# Designing a minibinder for HuvX

The target is heme utilization protein HuvX.

Target sequence: MVEKQSHLANLAAYMQTNPEELLEKIAQDHHVTLTQVIQALPGAKIVDGSHFDAIWDEVTTWGEVLFLIHTGDVIAEISGELPSGSHSQKYFNLRHQKGLSGHIKAEHCQHIAFIERNFMKMSTASMIFLNHMGQAMFKIFVGRDEKHQLKADQLEKFRALAKKIN

Starting binder sequence: SAGAYQLADYFGGLLSTKDEDVKKYYHQFMDAVLDLDASDEKVKKIFKKLFKAIYGEDSDEDDFEEDWEFVKKHYQEWRESQ

Modelled complex:
Amino acid sequence: MVEKQSHLANLAAYMQTNPEELLEKIAQDHHVTLTQVIQALPGAKIVDGSHFDAIWDEVTTWGEVLFLIHTGDVIAEISGELPSGSHSQKYFNLRHQKGLSGHIKAEHCQHIAFIERNFMKMSTASMIFLNHMGQAMFKIFVGRDEKHQLKADQLEKFRALAKKIN
Amino acid sequence: SAGAYQLADYFGGLLSTKDEDVKKYYHQFMDAVLDLDASDEKVKKIFKKLFKAIYGEDSDEDDFEEDWEFVKKHYQEWRESQ
């Protein structure tokens, strides 16, 4: 109890003095999960993974976004409209379209985090889907306009979605 | 260290742009970052092209150097762990 409290306080203090540091690097350096790092991140909104369908279905309406898989073995970035999906045989099965297609174990999603960050002059707004091991399953980034800034309409929808889901 | 691979998060969503120069230099940059034989000088040269494609040819040199130091720190830590 006391040791766990002190550990979380140390993480929060580190993140306050290192606001631009990459979250997975923080997790690795402090020997904690990405979920724990995000729980200590000021301004992050974390919801239960039971909201998977509601969040996914909303994002399918935004137009072009960036889907990122980043594991120890794979980095895949797919730009495009998020496809609709349906549950069958313990997978959330993505409807075949141009671009992203596949199968997601949505029941493995424990948390979904809404995160806005600034790295120098580069802003990001992302949803990180986190499994029961506290690792990212994948991430969805708000898309960028012709001046490489976050699409204003998508950012507005991102913030509205984060506020609406509890 | 996963730092080099996490630079994709730093540029999150950049590939959704319609700017073909930005996409080209982003790919060249990530290729150079992940190339263990690429010199820091080579990576910096490519990153400067990417930076100027994003922020314009008249972009602030001090801002570039700050962004460069951040980028260099992360891919060098990754390379040292390989």
């Amino acid at each position: 109890m006391v040791e766990k409290q002190s550990h979380l306080a140390n993480l929060a203090a580190y993140m306050q003095t290192n606001p631009e540091e990459l979250l997975e690097k923080i997790a690795q350096d402090h020997h904690v999960t990405l979920t724990q790092v995000i729980q200590a991140l000021p301004g992050a909104k974390i919801v239960d993974g039971s909201h998977f369908d509601a969040i996914w279905d909303e994002v399918t309406t935004w137009g072009e976004v960036l889907f990122l898989i980043h594991t120890g073995d794979v980095i895949a970035e797919i730009s495009g409209e998020l496809p609709s999906g349906s549950h069958s045989q313990k997978y959330f099965n993505l409807r075949h379209q141009k671009g992203l297609s596949g199968h997601i174990k949505a029941e493995h999603c424990q948390h979904i985090a809404f995160i806005e960050r600034n790295f120098m002059k580069m802003s990001t707004a992302s949803m990180i889907f986190l499994n029961h091991m506290g690792q990212a399953m994948f991430k969805i980034f708000v898309g960028r306009d012709e001046k490489h800034q976050l699409k204003a309409d998508q950012l507005e929808k991102f913030r509205a979605l984060a506020k609406k889901i509890n | 260290s996963a730092g080099a691979y996490q630079l994709a998060d730093y540029f999150g969503g950049l590939l959704s742009t319609k700017d073909e120069d930005v996409k080209k230099y982003y790919h060249q940059f990530m290729d150079a970052v992940l190339d263990l034989d690429a010199s820091d000088e080579k990576v910096k040269k490519i990153f400067k092209k990417l930076f100027k494609a994003i922020y314009g040819e008249d972009s602030d040199e001090d801002d570039f150097e700050e962004d460069w130091e951040f980028v260099k720190k992360h891919y060098q830590e990754w390379r040292e762990s390989q």

All structures and binding effects here are computed rather than measured, so they may be mistaken.

## Helix 1 and the target's strands and loops

Binder D9 forms a salt bridge with target K139, binder K18 forms another with target E64, and binder D67 rests against target M120. What is the expected effect of D9Y, K18H and D67N together?

They are expected to diminish binding greatly. The mutant cannot be placed reliably on the target. Losing the charge pairs may be responsible, but no single change can be blamed.

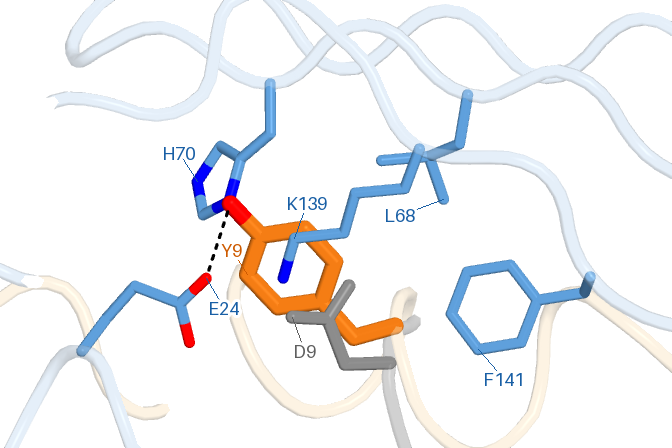
D9Y, with the old side chain gray, the new one orange, and target E24, L68, H70, K139 and F141 blue. Only one of the repeated predictions is pictured each time, with dashes for its possible hydrogen bonds; the discussion ignores those that don't recur across predictions.

Binder A53, on helix 3, only grazes target H148. Would you keep the A53H mutant or drop it?

Either way, predicted binding hardly shifts, and the parent sequence stays. Histidine also just brushes H148, so its extra bulk apparently adds little.

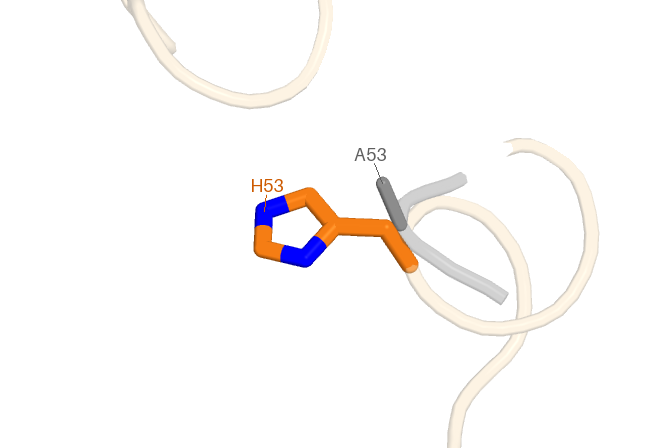
The A53H change in close-up.

Binder S16, on helix 1, hydrogen bonds to the backbone of target R144. Should you expect S16T to leave binding intact or alter it?

Expect it to alter binding for the better, so S16T enters the parent sequence. Threonine keeps the hydrogen bond and also nestles against target V65, L66 and G143. Its added methyl group probably fills a small nonpolar space.

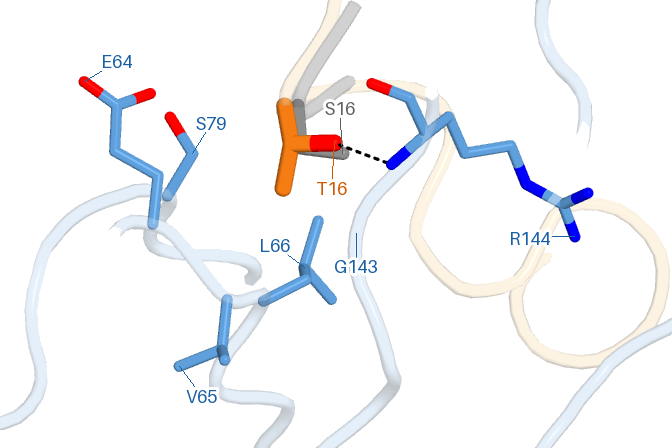
S16T with target E64, V65, L66, S79, G143 and R144.

With that threonine now making both polar and nonpolar contacts, what is T16G expected to do?

It is expected to weaken binding severely, and T16 stays. No dependable bound arrangement emerges. Glycine removes the side chain and makes the backbone more flexible, and either could matter here.

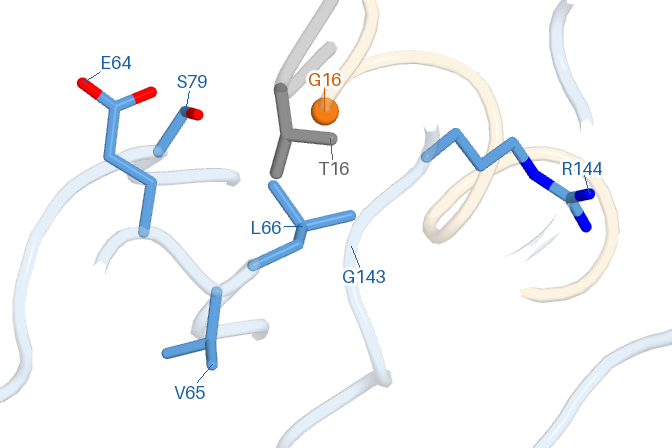
T16G with target E64, V65, L66, S79, G143 and R144.

## Around target F119 to M122

Binder F11, on helix 1, lies against target M122, while binder F70, on helix 4, meets target F119. Would you keep a mutant carrying F11K and F70Y?

Drop it, because predicted binding suffers badly. Lysine still reaches M122, and tyrosine touches target E20 and M120, hydrogen bonding to the E20 backbone. A charge beside methionine is a plausible cost, though the tyrosine could share the blame.

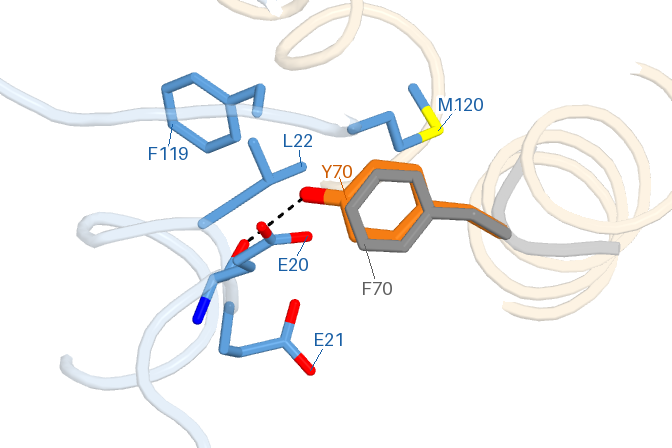
F70Y with target E20, E21, L22, F119 and M120.

Binder Y55, on helix 3, skims target K121, M122 and Q149, and binder E77, on helix 4, forms a salt bridge with target K25. Do Y55F and E77D leave binding intact?

They leave it about intact in the prediction, and neither is carried forward. Phenylalanine settles against K121 and M122, while the shorter aspartate scarcely reaches K25. A gain may offset a loss, or both may be unimportant.

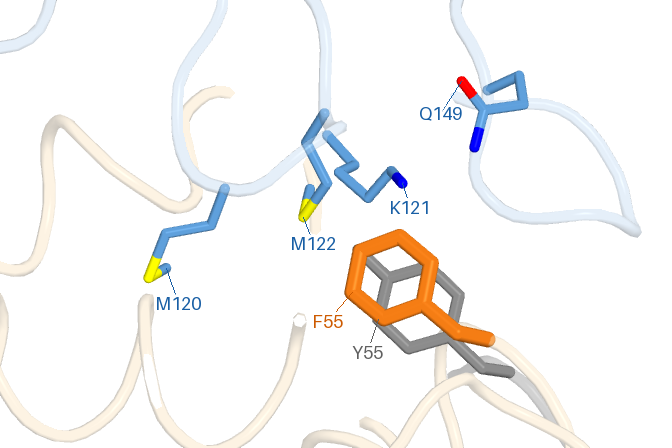
Y55F with target M120, K121, M122 and Q149.

Binder Y10, on helix 1, leans on target F119. In brief, what effect should Y10E have?

It is expected to diminish binding, so the parent sequence stands. Glutamate still touches F119, but hydrogen bonds to target Q28 and R144 and a salt bridge to target K121 disappear elsewhere. A carboxylate is probably a poor partner for this nonpolar ring.

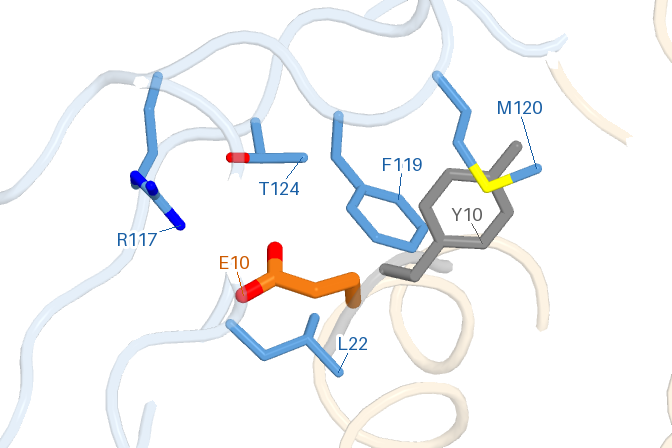
Y10E with target L22, R117, F119, M120 and T124.

## Target I75, E77 and R144

On helix 1, binder Y5 contacts target H70 and I75, while binder G13 makes only glancing contact with target L66 and the stretch from F141 to R144. Would you keep Y5E with G13Q or drop them?

Keep them: predicted binding improves, and both join the parent sequence. Glutamate retains the I75 contact. Glutamine reaches target T124, F141 and R144 and hydrogen bonds to the arginine. Giving position 13 a polar side chain may explain the gain, although the changes are not tested separately.

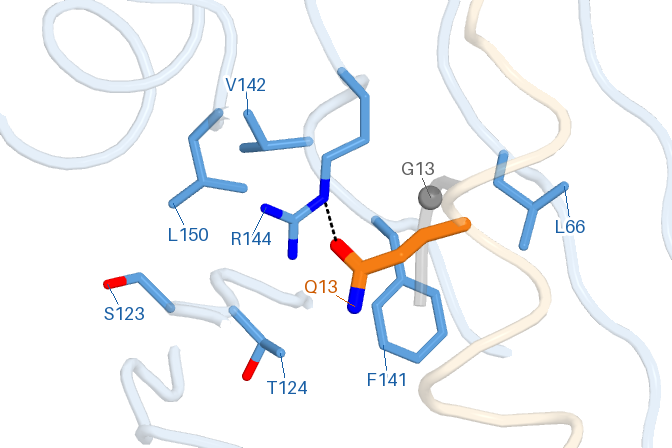
G13Q with target L66, S123, T124, F141, V142, R144 and L150.

Binder Y26, on helix 2, touches and hydrogen bonds to target E77, and binder E66, on helix 4, pairs with target K121. Should Y26Q with E66Y preserve binding or alter it?

They alter predicted binding, much for the worse, and are discarded. Neither new side chain holds a lasting contact with the target. Glutamine may be too short to replace the tyrosine, and tyrosine cannot form a salt bridge, so either loss could contribute.

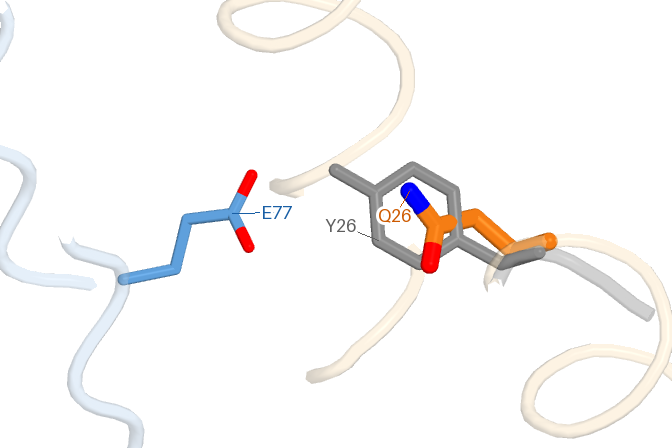
Y26Q with target E77.

Binder A8, on helix 1, sits against target I75. What is the expected effect of A8L?

Essentially none is expected, and the parent sequence is unchanged. Leucine meets the same isoleucine without finding another partner, which suggests that size alone earns little here.

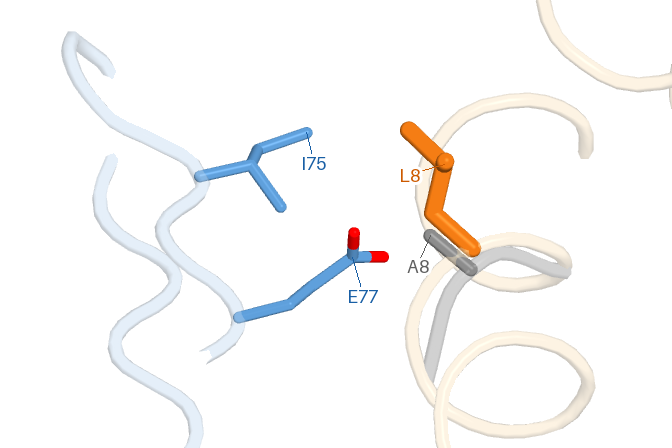
A8L with target I75 and E77.

Binder G12, on helix 1, lightly brushes target L66 and E77. Binder D67, on helix 4, touches target M120 and forms a salt bridge with target K121. Is a mutant with G12K and D67Q one to keep?

It is one to drop, as modelled binding falls sharply. Lysine contacts target L68 and I75 and forms a salt bridge with target E77, while glutamine retains only M120. The lysine may crowd a close approach between helix and strands despite its new charge pair, but its effect is not isolated.

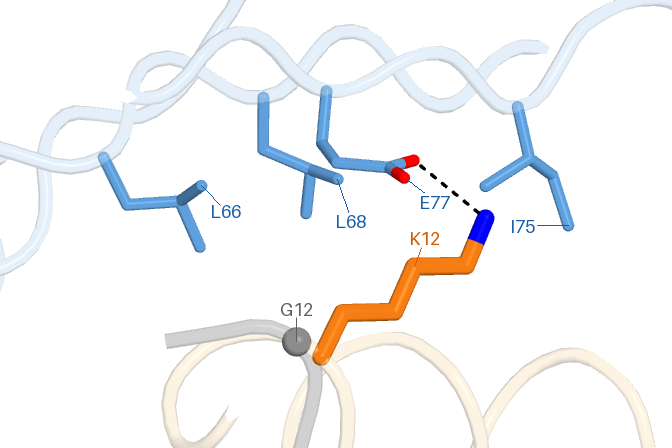
G12K with target L66, L68, I75 and E77.

## The binding faces of helices 4 and 1

Binder H74, on helix 4, hydrogen bonds to target E21 and fits against E21, L22 and K25. Would H74K leave binding as it is?

No, it is predicted to make binding worse, so histidine stays. Lysine gains a salt bridge with E21 but gives up the close packing. The ring's fit appears to be worth more than the charge pair.

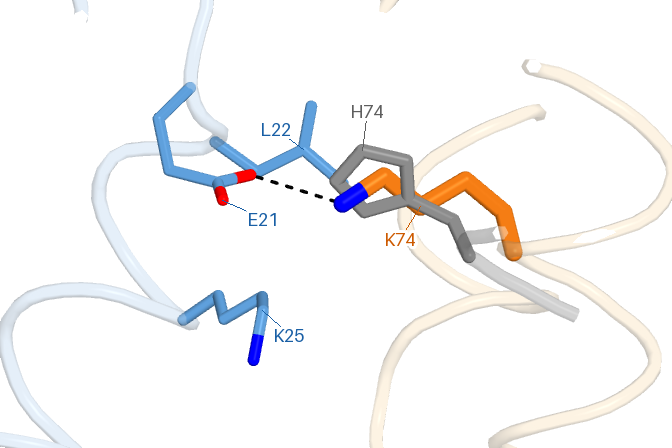
H74K with target E21, L22 and K25.

Binder D9, near the like charge of target E24, touches target L68, hydrogen bonds to target H70 and pairs with target K139. Binder E66 pairs with target K121. What should you expect from D9E with E66D?

Expect diminished binding, and neither change is kept. Both salt bridges survive. The new glutamate remains near E24 and lies against target L68, K139 and F141, but loses H70. Since the charges are unchanged, side-chain length probably matters at one or both positions.

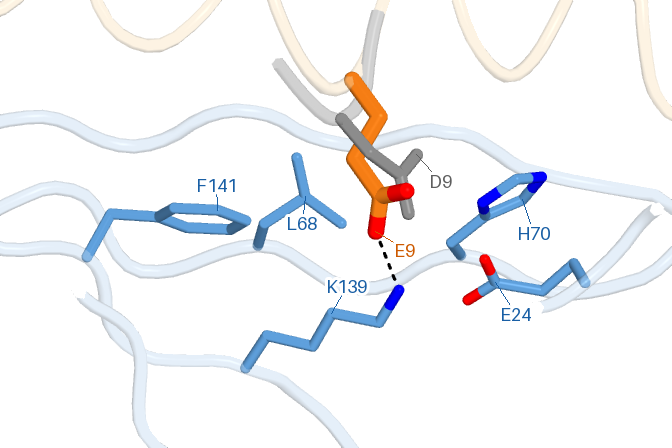
D9E with target E24, L68, H70, K139 and F141.

Binder D67 still lies against target M120 and K121, forming a salt bridge with the lysine. Would you keep D67F or drop it?

Keep it, since computed binding improves, and it enters the parent sequence. Phenylalanine gives up the salt bridge but contacts both residues. Methionine and the hydrocarbon stem of lysine likely offer a better surface for a ring than for a carboxylate.

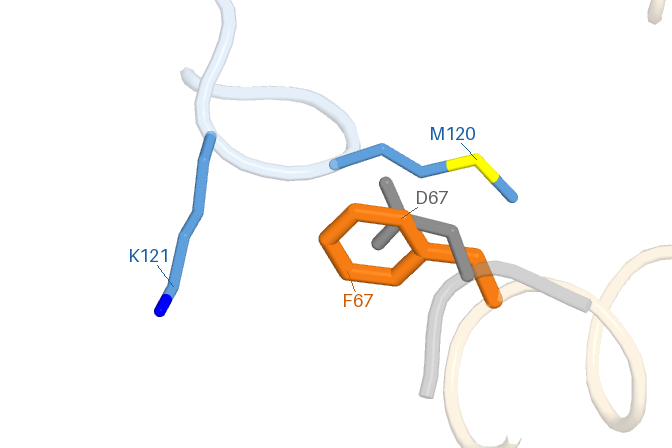
D67F with target M120 and K121.

On helix 1, binder A8 touches target I75. Binder Y10 contacts target L22 and F119 and hydrogen bonds to target R117. Binder Q13 meets target T124 and F141 and hydrogen bonds to target R144. Do A8V, Y10V and Q13S together leave binding intact or alter it?

They alter it for the better in the prediction, and all are kept. Binder V8 now meets target L68 and E77, V10 retains the F119 contact, and S13 preserves the bond to R144. Compact side chains may let the helix sit more comfortably, but the contacts do not reveal which change helps.

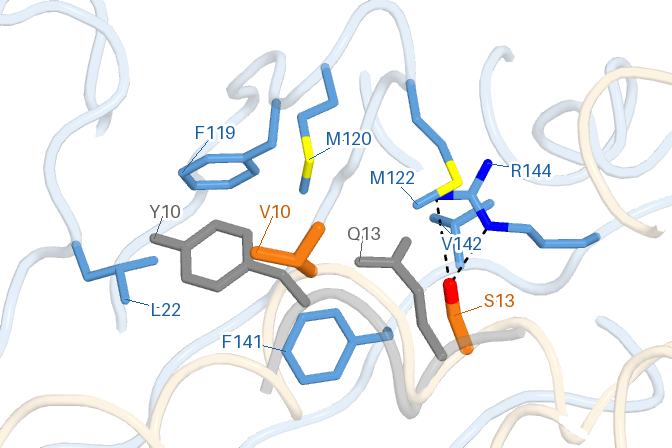
Q13S and Y10V with target L22, F119, M120, M122, F141, V142 and R144.

## The whole interface

The best design differs from the start by Y5E, A8V, Y10V, G13S, S16T and D67F, and is predicted to bind far better.

Its sequence: SAGAEQLVDVFGSLLTTKDEDVKKYYHQFMDAVLDLDASDEKVKKIFKKLFKAIYGEDSDEDDFEEFWEFVKKHYQEWRESQ

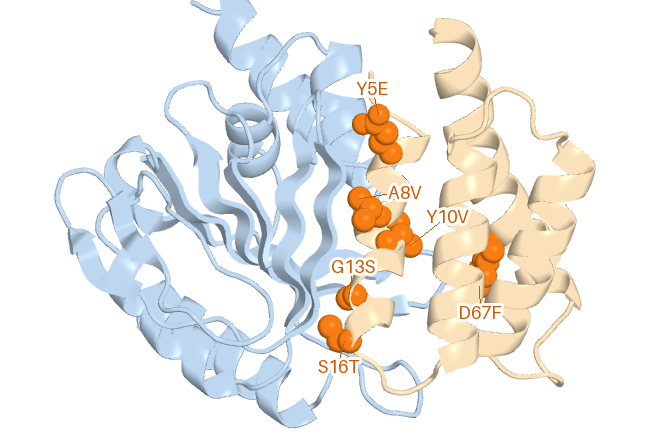
The final complex, with the target pale blue, the binder pale orange and side chains that differ from the start as orange spheres.

On binder helix 1, the predictions favor threonine at position 16, combining a hydrogen bond to the target R144 backbone with nonpolar contact at target V65 and L66. They also favor an uncharged side chain at position 10, facing target F119. Evidence from combined changes is less direct, but supports aspartate at 9 for target K139, phenylalanine at 11 for target M122, glycine at 12, and a hydrogen-bonding residue at 13 for target R144. The same caution applies to tyrosine at 26, on helix 2, for target E77.

On binder helix 4, the predictions favor phenylalanine at 67 against target M120 and K121, and histidine at 74 against target E21, L22 and K25.

They argue against glycine at binder position 16, glutamate at 10 and lysine at 74, and more tentatively against lysine at 11 or 12. On this surface, a well-fitted side chain is often predicted to do more than an added salt bridge.